Designing a nanobody against a bacterial VapC toxin

The target, a VapC family toxin of a type II toxin-antitoxin system: MRLLLDTVAFIWLVDGNTRLVESARAAITDPANELYLSAASAWEIAIKYELGRLRLRVPPHEYVVEQRRLHRINSLPITEESTLQVGKLPGLHRDPFDRILVAQAIVEGLTIVTSDRLVSMYPVRVIW

The starting nanobody, numbered sequentially along its chain: QVQLVESGGGSVQPGGSLRLSCVVSGYTITPAVAGWFRQVPGKGLEWVSGIIWEDDKTYYADSVKGRFTISQDNAKNTVYLQMNSLKPEDTAMYYCAASVRVTDGGIEIKYWGKGTQVTVSS

Here is the predicted structure of the unmutated complex.
């Protein structure tokens, strides 16, 4: 499977946080699966760090790049096609970070690793 | 085998009310999320409302907020859509959808009902 981690799942993976449930962790650690983190998640991490809502031992640019490398996670760039797909989504979420992740999963054919149950209402596959 | 069966559609005058029901059957696990979509002739599928089964948190499209109420009855595995102050633009085929975990892999599968017609006209 080709997996897109949402921002929270990535942070919990890095922290070893037990809120990342065993089924999600098993999917992430399976070597048959390809892992992706969106540029949108990197952007969200940078914003939360600047606002003091996320603690990191190193700046976001070091944190994201190093932790993706350590966990074999590919960077997923945001394309024009993905941004235009956002306008076709139903109004389930208002947060632009959540909306762009769903749009990327639709366009790229990715399964989303997320604890957000409402994401299951979009035409995407979800693992948790 | 999971099945979703809608009921409660029909014809009503503008300003009237209808209550849609969707019975989710054919499995032993609790649904994760359920909701309603509609298809208006000449338009694509539009999301109407959703409910998170575990905590009853509800969500609505702006076009129906304040007029429609989604609810659920856990004992009957049923989701409801109470539609009040109906308008001609609410005329559509209404579909129930639910997300269910049917495998050990943690993958959620979305199921759809066959739909029930709602017609609002004088």
């Amino acid at each position: 499977m080709r997996l897109l981690l949402d921002t929270v799942a990535f942070i919990w993976l890095v922290d070893g946080n037990t809120r990342l449930v065993e089924s999600a962790r098993a999917a992430i650690t399976d070597p048959a699966n390809e892992l992706y983190l969106s540029a949108a998640s990197a952007w969200e991490i940078a914003i939360k760090y600047e606002l003091g809502r996320l603690r990191l031992r190193v700046p976001p640019h070091e944190y994201v790049v190093e932790q993706r490398r350590l966990h074999r996670i590919n960077s997923l760039p945001i394309t024009e096609e993905s941004t235009l797909q956002v306008g076709k989504l139903p109004g389930l979420h208002r947060d632009p970070f959540d909306r762009i992740l769903v749009a990327q999963a639709i366009v790229e054919g990715l399964t989303i690793v997320t604890s957000d149950r409402l994401v299951s209402m979009y035409p995407v596959r979800v693992i948790w | 085998q999971v099945q979703l069966v809608e009921s409660g559609g029909g014809s009503v005058q503008p300003g009237g009310s209808l209550r849609l029901s969707c019975v989710v059957s054919g499995y032993t696990i609790t649904p994760a999320v359920a909701g309603w979509f509609r298809q208006v002739p000449g338009k694509g599928l539009e999301w109407v409302s959703g409910i998170i089964w575990e905590d009853d948190k509800t969500y609505y499209a702006d076009s129906v907020k304040g007029r429609f109420t989604i609810s659920q009855d856990n004992a009957k595995n049923t989701v409801y859509l109470q539609m009040n102050s109906l308008k001609p633009e609410d005329t559509a085929m209404y579909y129930c959808a639910a997300s269910v975990r049917v495998t050990d892999g943690g993958i959620e599968i979305k199921y759809w009902g066959k739909g029930t017609q709602v017609t609002v006209s004088s």

All structures and binding outcomes here are in silico predictions from a model, not measurements.

In the nanobody's CDR3, Lys110 hydrogen-bonds to the target's backbone at Ser120, Met121 and Tyr122 and packs against Met121. What does K110F do? Predicted affinity rises sharply, and this design becomes the running best. Phe110 gives up the hydrogen bonds and rests on the target's Tyr122 and Pro123, while the nanobody's Val33 gains contact with Ser120 and its Tyr59 with Leu92 and Met121. This patch probably suits a nonpolar ring better than a flexible, charged chain.

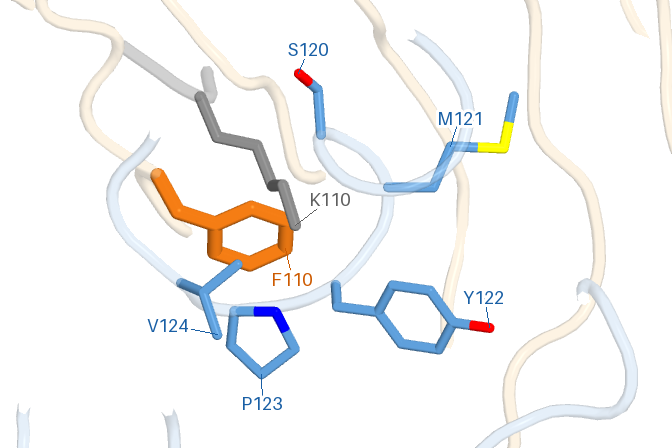
K110F beside target residues Ser120 to Val124, with the old side chain gray, the new one orange and the target's residues blue. The close-ups each come from a single predicted structure, whose polar contacts are dashed; the discussion ignores those that don't recur across predictions.

Val33, in CDR1, lies against the target's Ser120 and Met121. How does V33I compare? It underperforms badly in silico, so valine stays. Isoleucine also reaches the target's Arg117, but the nanobody's Tyr59 loses Met121, suggesting that the extra carbon disturbs a close fit.

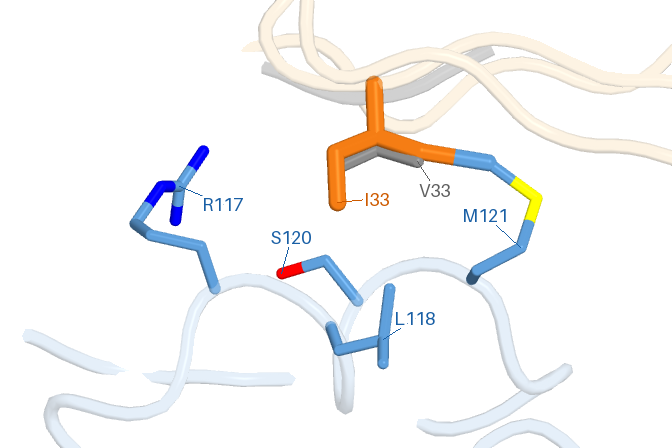
V33I with the target's Arg117, Leu118, Ser120 and Met121.

The nanobody's Phe110 sits on the target's Tyr122 and Pro123. What follows from F110M? Predicted binding is much weaker, and phenylalanine is kept. Methionine touches Met121 instead, and although some contacts form elsewhere, those that arrived with K110F disappear. Hydrophobicity alone seems insufficient here without the flat ring.

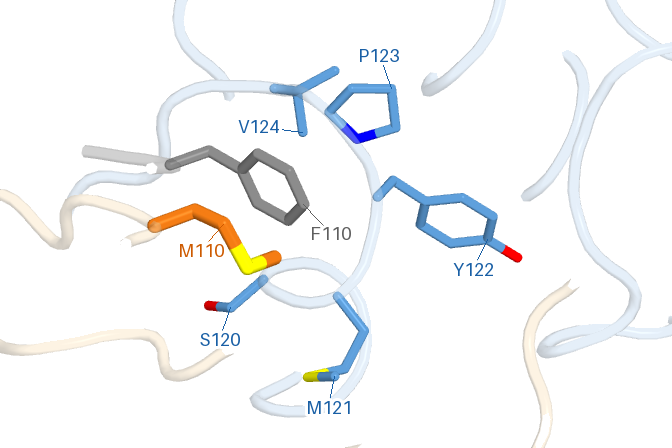
F110M with target residues Ser120 to Val124.

Ser99, in CDR3, rests against the target's Ser120. What is the effect of S99H? Predicted affinity falls, and the change is dropped. Histidine still meets Ser120 and adds hydrogen bonds to the target's backbone there and at Val124. The contacts do not explain the loss, though fitting in a larger polar ring may cost more than those bonds return.

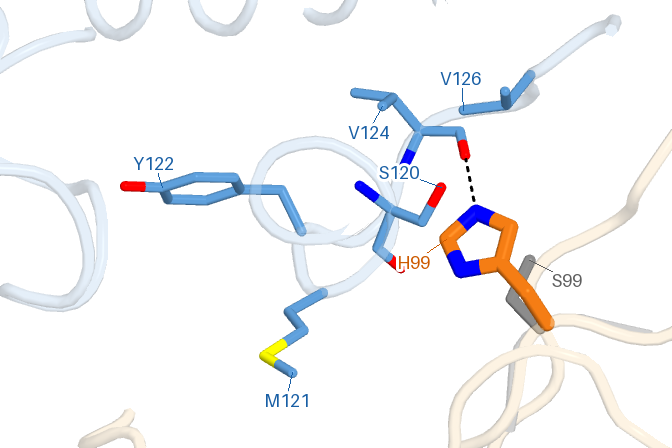
S99H with the target's Ser120, Met121, Tyr122, Val124 and Val126.

Gly105, in CDR3, only grazes the target's Ser23 and Ile127. Where does G105I leave the design? It is expected to be a far weaker binder than the running best, so glycine remains. Isoleucine makes no more than the same glancing contact. Its branched side chain may restrict a loop shape that glycine adopts easily.

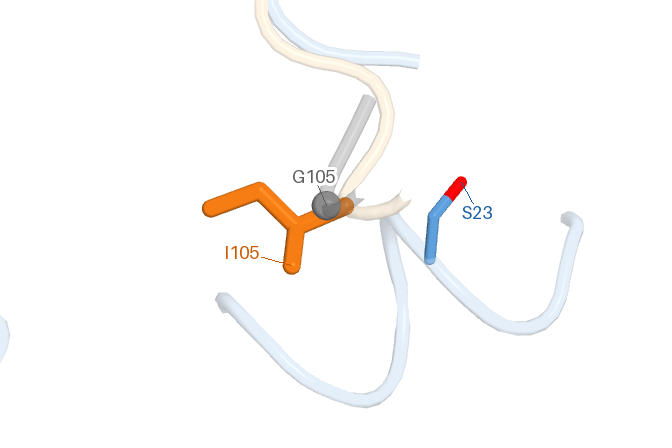
G105I near the target's Ser23.

Next door, the nanobody's Gly106 forms a backbone-to-backbone hydrogen bond with the target's Trp128. How does G106R fare? It underperforms in silico and is set aside. Arginine keeps that bond and adds packing against the target's Ser23, so no lost contact accounts for the result. The loop may simply favor glycine's flexibility.

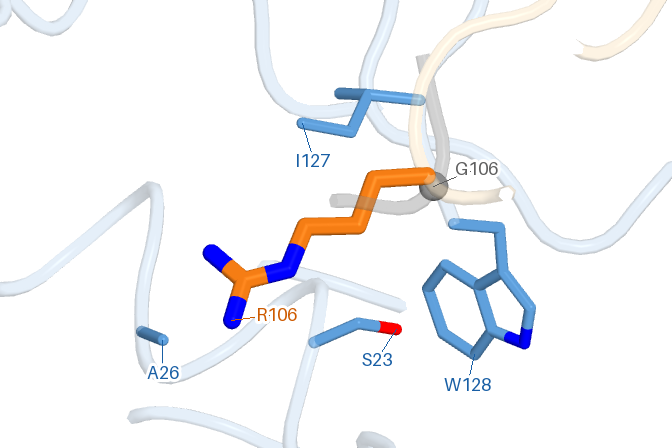
G106R with the target's Ser23, Ala26, Ile127 and Trp128.

The nanobody's Ser99 is still in place against the target's Ser120. What happens with S99A? Predicted affinity drops steeply, and serine stays. The model cannot place this design on the target with confidence, so its contacts cannot be read. With histidine also disfavored, the position may need a side chain that is both small and polar.

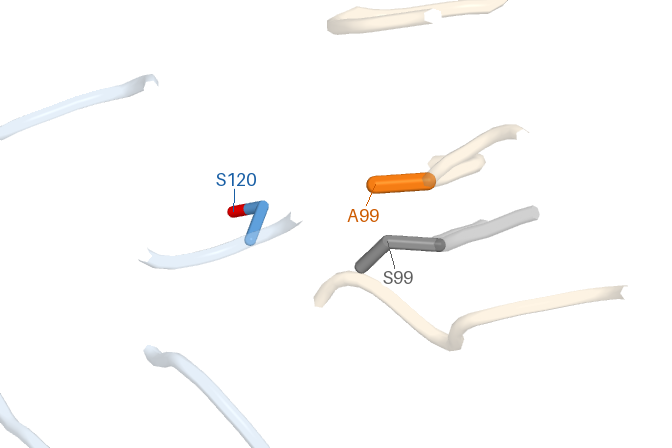
S99A near the target's Ser120.

Ile52, in CDR2, packs against the target's Arg117 and Met121. Is I52T a gain or a loss? The design is expected to be a much weaker binder and is not carried forward. Threonine retains Arg117 but loses Met121, and the nanobody's Tyr59 parts from the target's Leu92. A shorter, more polar side chain probably leaves the methionine poorly covered.

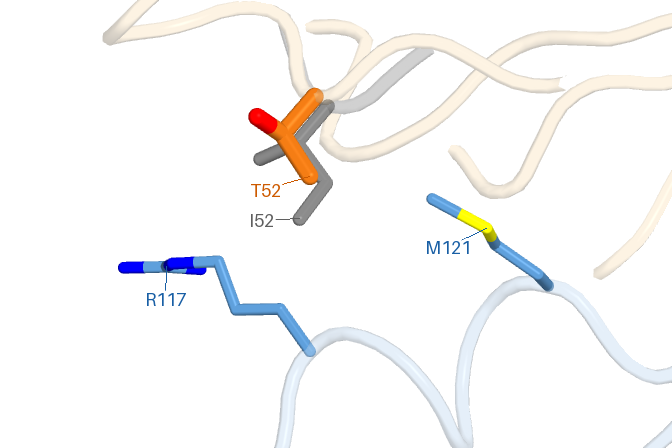
I52T with the target's Arg117 and Met121.

F110Y adds a hydroxyl to the nanobody ring that lies on the target's Tyr122 and Pro123. What is the result? Predicted binding is far weaker, so Phe110 remains. Tyrosine keeps the packing and even hydrogen-bonds to the backbone of the target's Met121. The contacts show no obvious penalty, but the hydroxyl may be costly to bury. Of the residues tried here, only phenylalanine is both aromatic and wholly nonpolar.

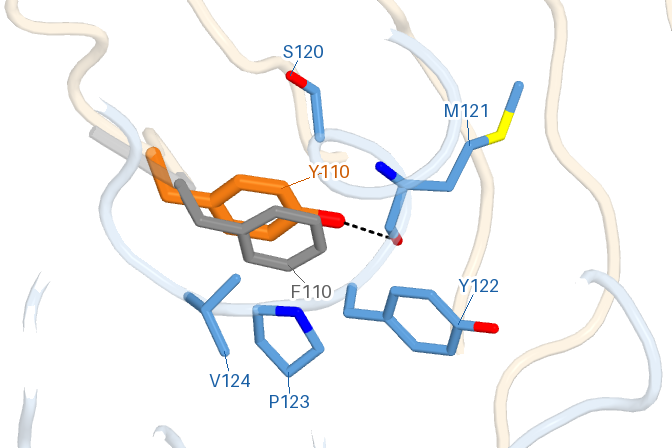
F110Y with target residues Ser120 to Val124.

The nanobody's Gly106 meets the target's Trp128 through its backbone. What does G106S bring? Predicted affinity falls, and glycine is retained. The hydrogen bond survives, as it does with arginine. Since a small side chain and a large one both do worse, the likely issue is backbone freedom more than bulk.

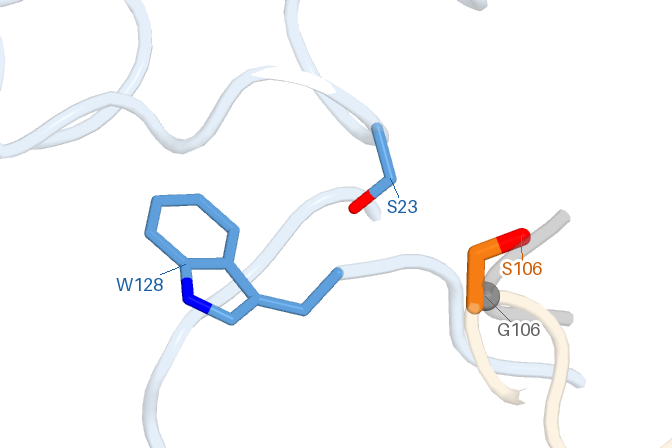
G106S with the target's Ser23 and Trp128.

Ala32, in CDR1, makes only faint contact with the target's Arg117. How does A32L turn out? It outperforms the running best in silico and takes its place, with Phe110 carried along. Leucine packs against Arg117, and the neighboring Val33 now does too. Arginine has a hydrocarbon stem beneath its charged tip, which the longer nonpolar side chain may help cover.

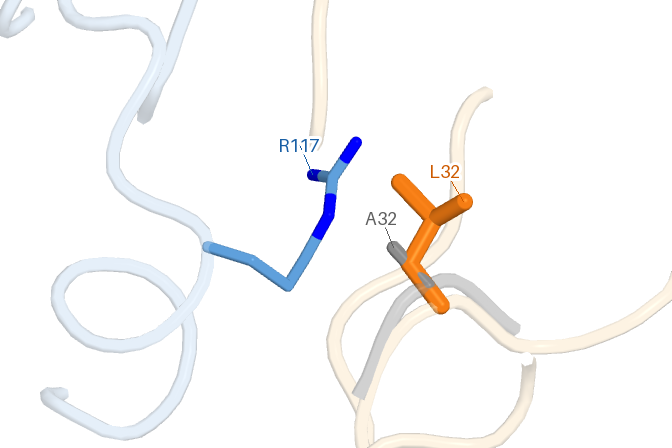
A32L beside the target's Arg117.

Glu108, in CDR3, forms a salt bridge with the target's Arg117, hydrogen-bonds to Ser120, and meets Val126 through both packing and a backbone hydrogen bond. What comes of E108S? Predicted binding is weaker, so glutamate stays. Serine preserves only the backbone bond, and the nanobody's Ile52 loses the target's Met121. The nanobody's Glu54 picks up a salt bridge with Arg117, but this apparently does not compensate.

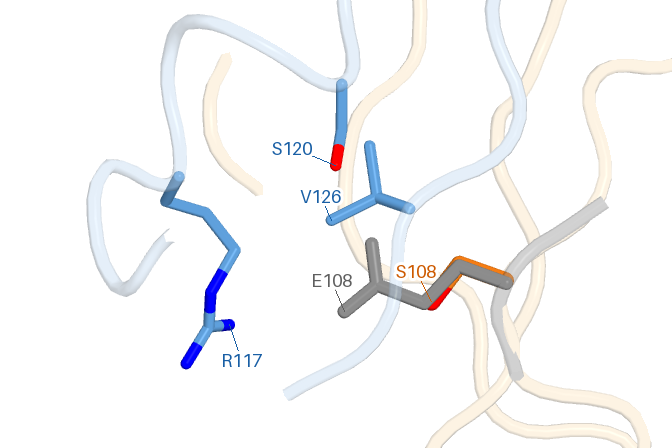
E108S with the target's Arg117, Ser120 and Val126.

Gly50, in CDR2, just brushes the target's Met121. What does G50Y do? The design underperforms by a wide margin in silico and is discarded. No reliable bound arrangement emerges, so any explanation is tentative, but there may be no room for a large ring at this spot.

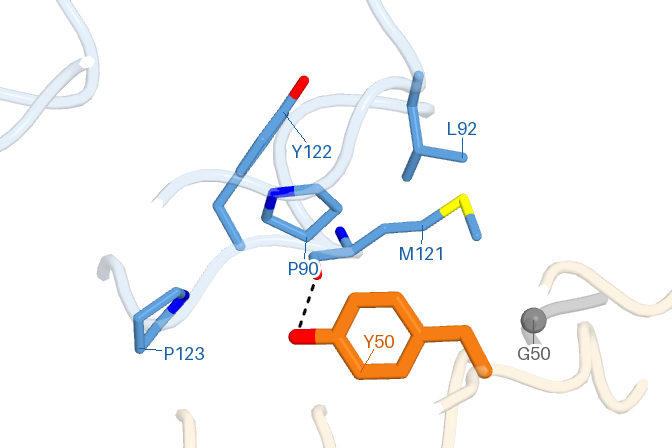
G50Y with the target's Pro90, Leu92, Met121, Tyr122 and Pro123.

Ile107, in CDR3, packs against the target's Met1, Arg125 and Ile127. How does I107L compare? Predicted affinity rises, and the change joins Phe110 and Leu32 in a new running best. Leucine packs only against Ile127, so added contact is not the reason. Moving the side chain's branch away from the backbone may let the loop settle more comfortably along the target's strand.

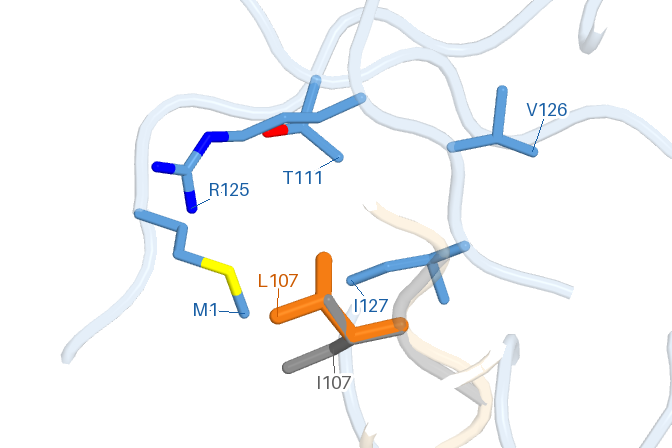
I107L with the target's Met1, Thr111, Arg125, Val126 and Ile127.

With Leu107 in place, the nanobody's Glu108 has the same links to the target's Arg117, Ser120 and Val126. What does E108S do in this setting? The design is again expected to be a weaker binder, and glutamate is kept. Only the backbone bond to Val126 remains, and Glu54 again pairs with Arg117. This time the nanobody's Leu32 and Val33 lose Arg117, and its like-charged Arg101 is no longer close to it. Glu108 may help hold the target's arginine where those nonpolar residues can reach it.

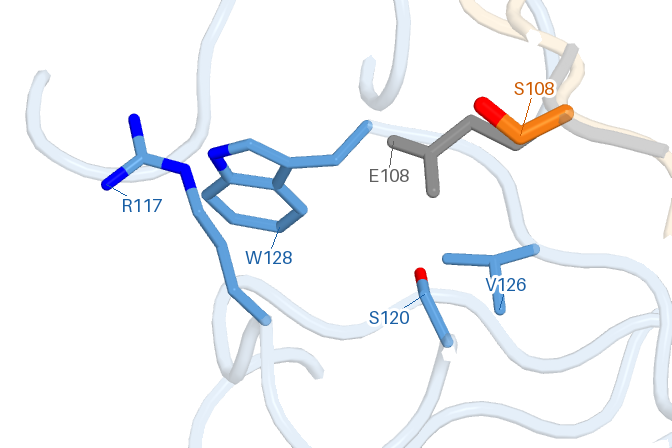
E108S with the target's Arg117, Ser120, Val126 and Trp128.

The best design overall is K110F+A32L+I107L. It has a confidently modelled interface, and its predicted binding is far stronger than that of the starting nanobody.

Its sequence: QVQLVESGGGSVQPGGSLRLSCVVSGYTITPLVAGWFRQVPGKGLEWVSGIIWEDDKTYYADSVKGRFTISQDNAKNTVYLQMNSLKPEDTAMYYCAASVRVTDGGLEIFYWGKGTQVTVSS

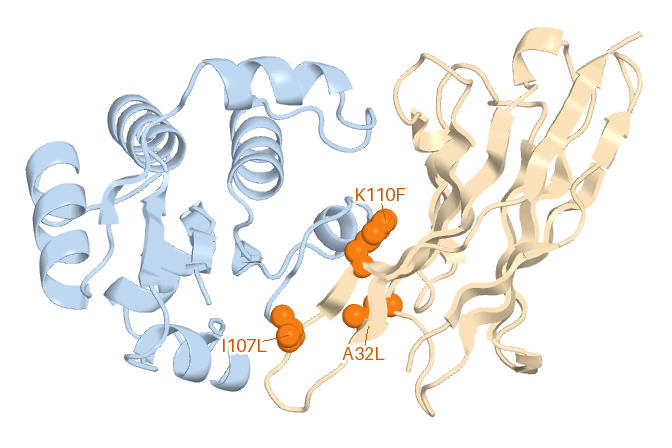
The final complex, with the target pale blue, the nanobody pale orange and the side chains that differ from the start shown as orange spheres.

The predictions favor a binder that grips the target's C-terminal stretch, from Arg117 to Trp128. They favor phenylalanine at nanobody position 110 over the target's Tyr122 and Pro123, and glutamate at 108 to engage Arg117 and Ser120. Nonpolar Leu32, Val33 and Ile52 cover Arg117, the latter two also meeting Met121, while the small, polar Ser99 sits against Ser120. The nanobody's backbone at 106 and 108 pairs with the target's Trp128 and Val126, with leucine preferred at 107 against Ile127. The nanobody's Trp47 and Tyr59 extend the interface to the target's Leu92, though neither is varied here.

The predictions disfavor replacing the glycines tested at 50, 105 and 106, enlarging Val33, putting threonine at 52, or giving up Ser99, Glu108 or the plain ring of Phe110. They also caution against valuing a change for its new hydrogen bonds alone, since His99 and Tyr110 both add such bonds while predicted affinity falls.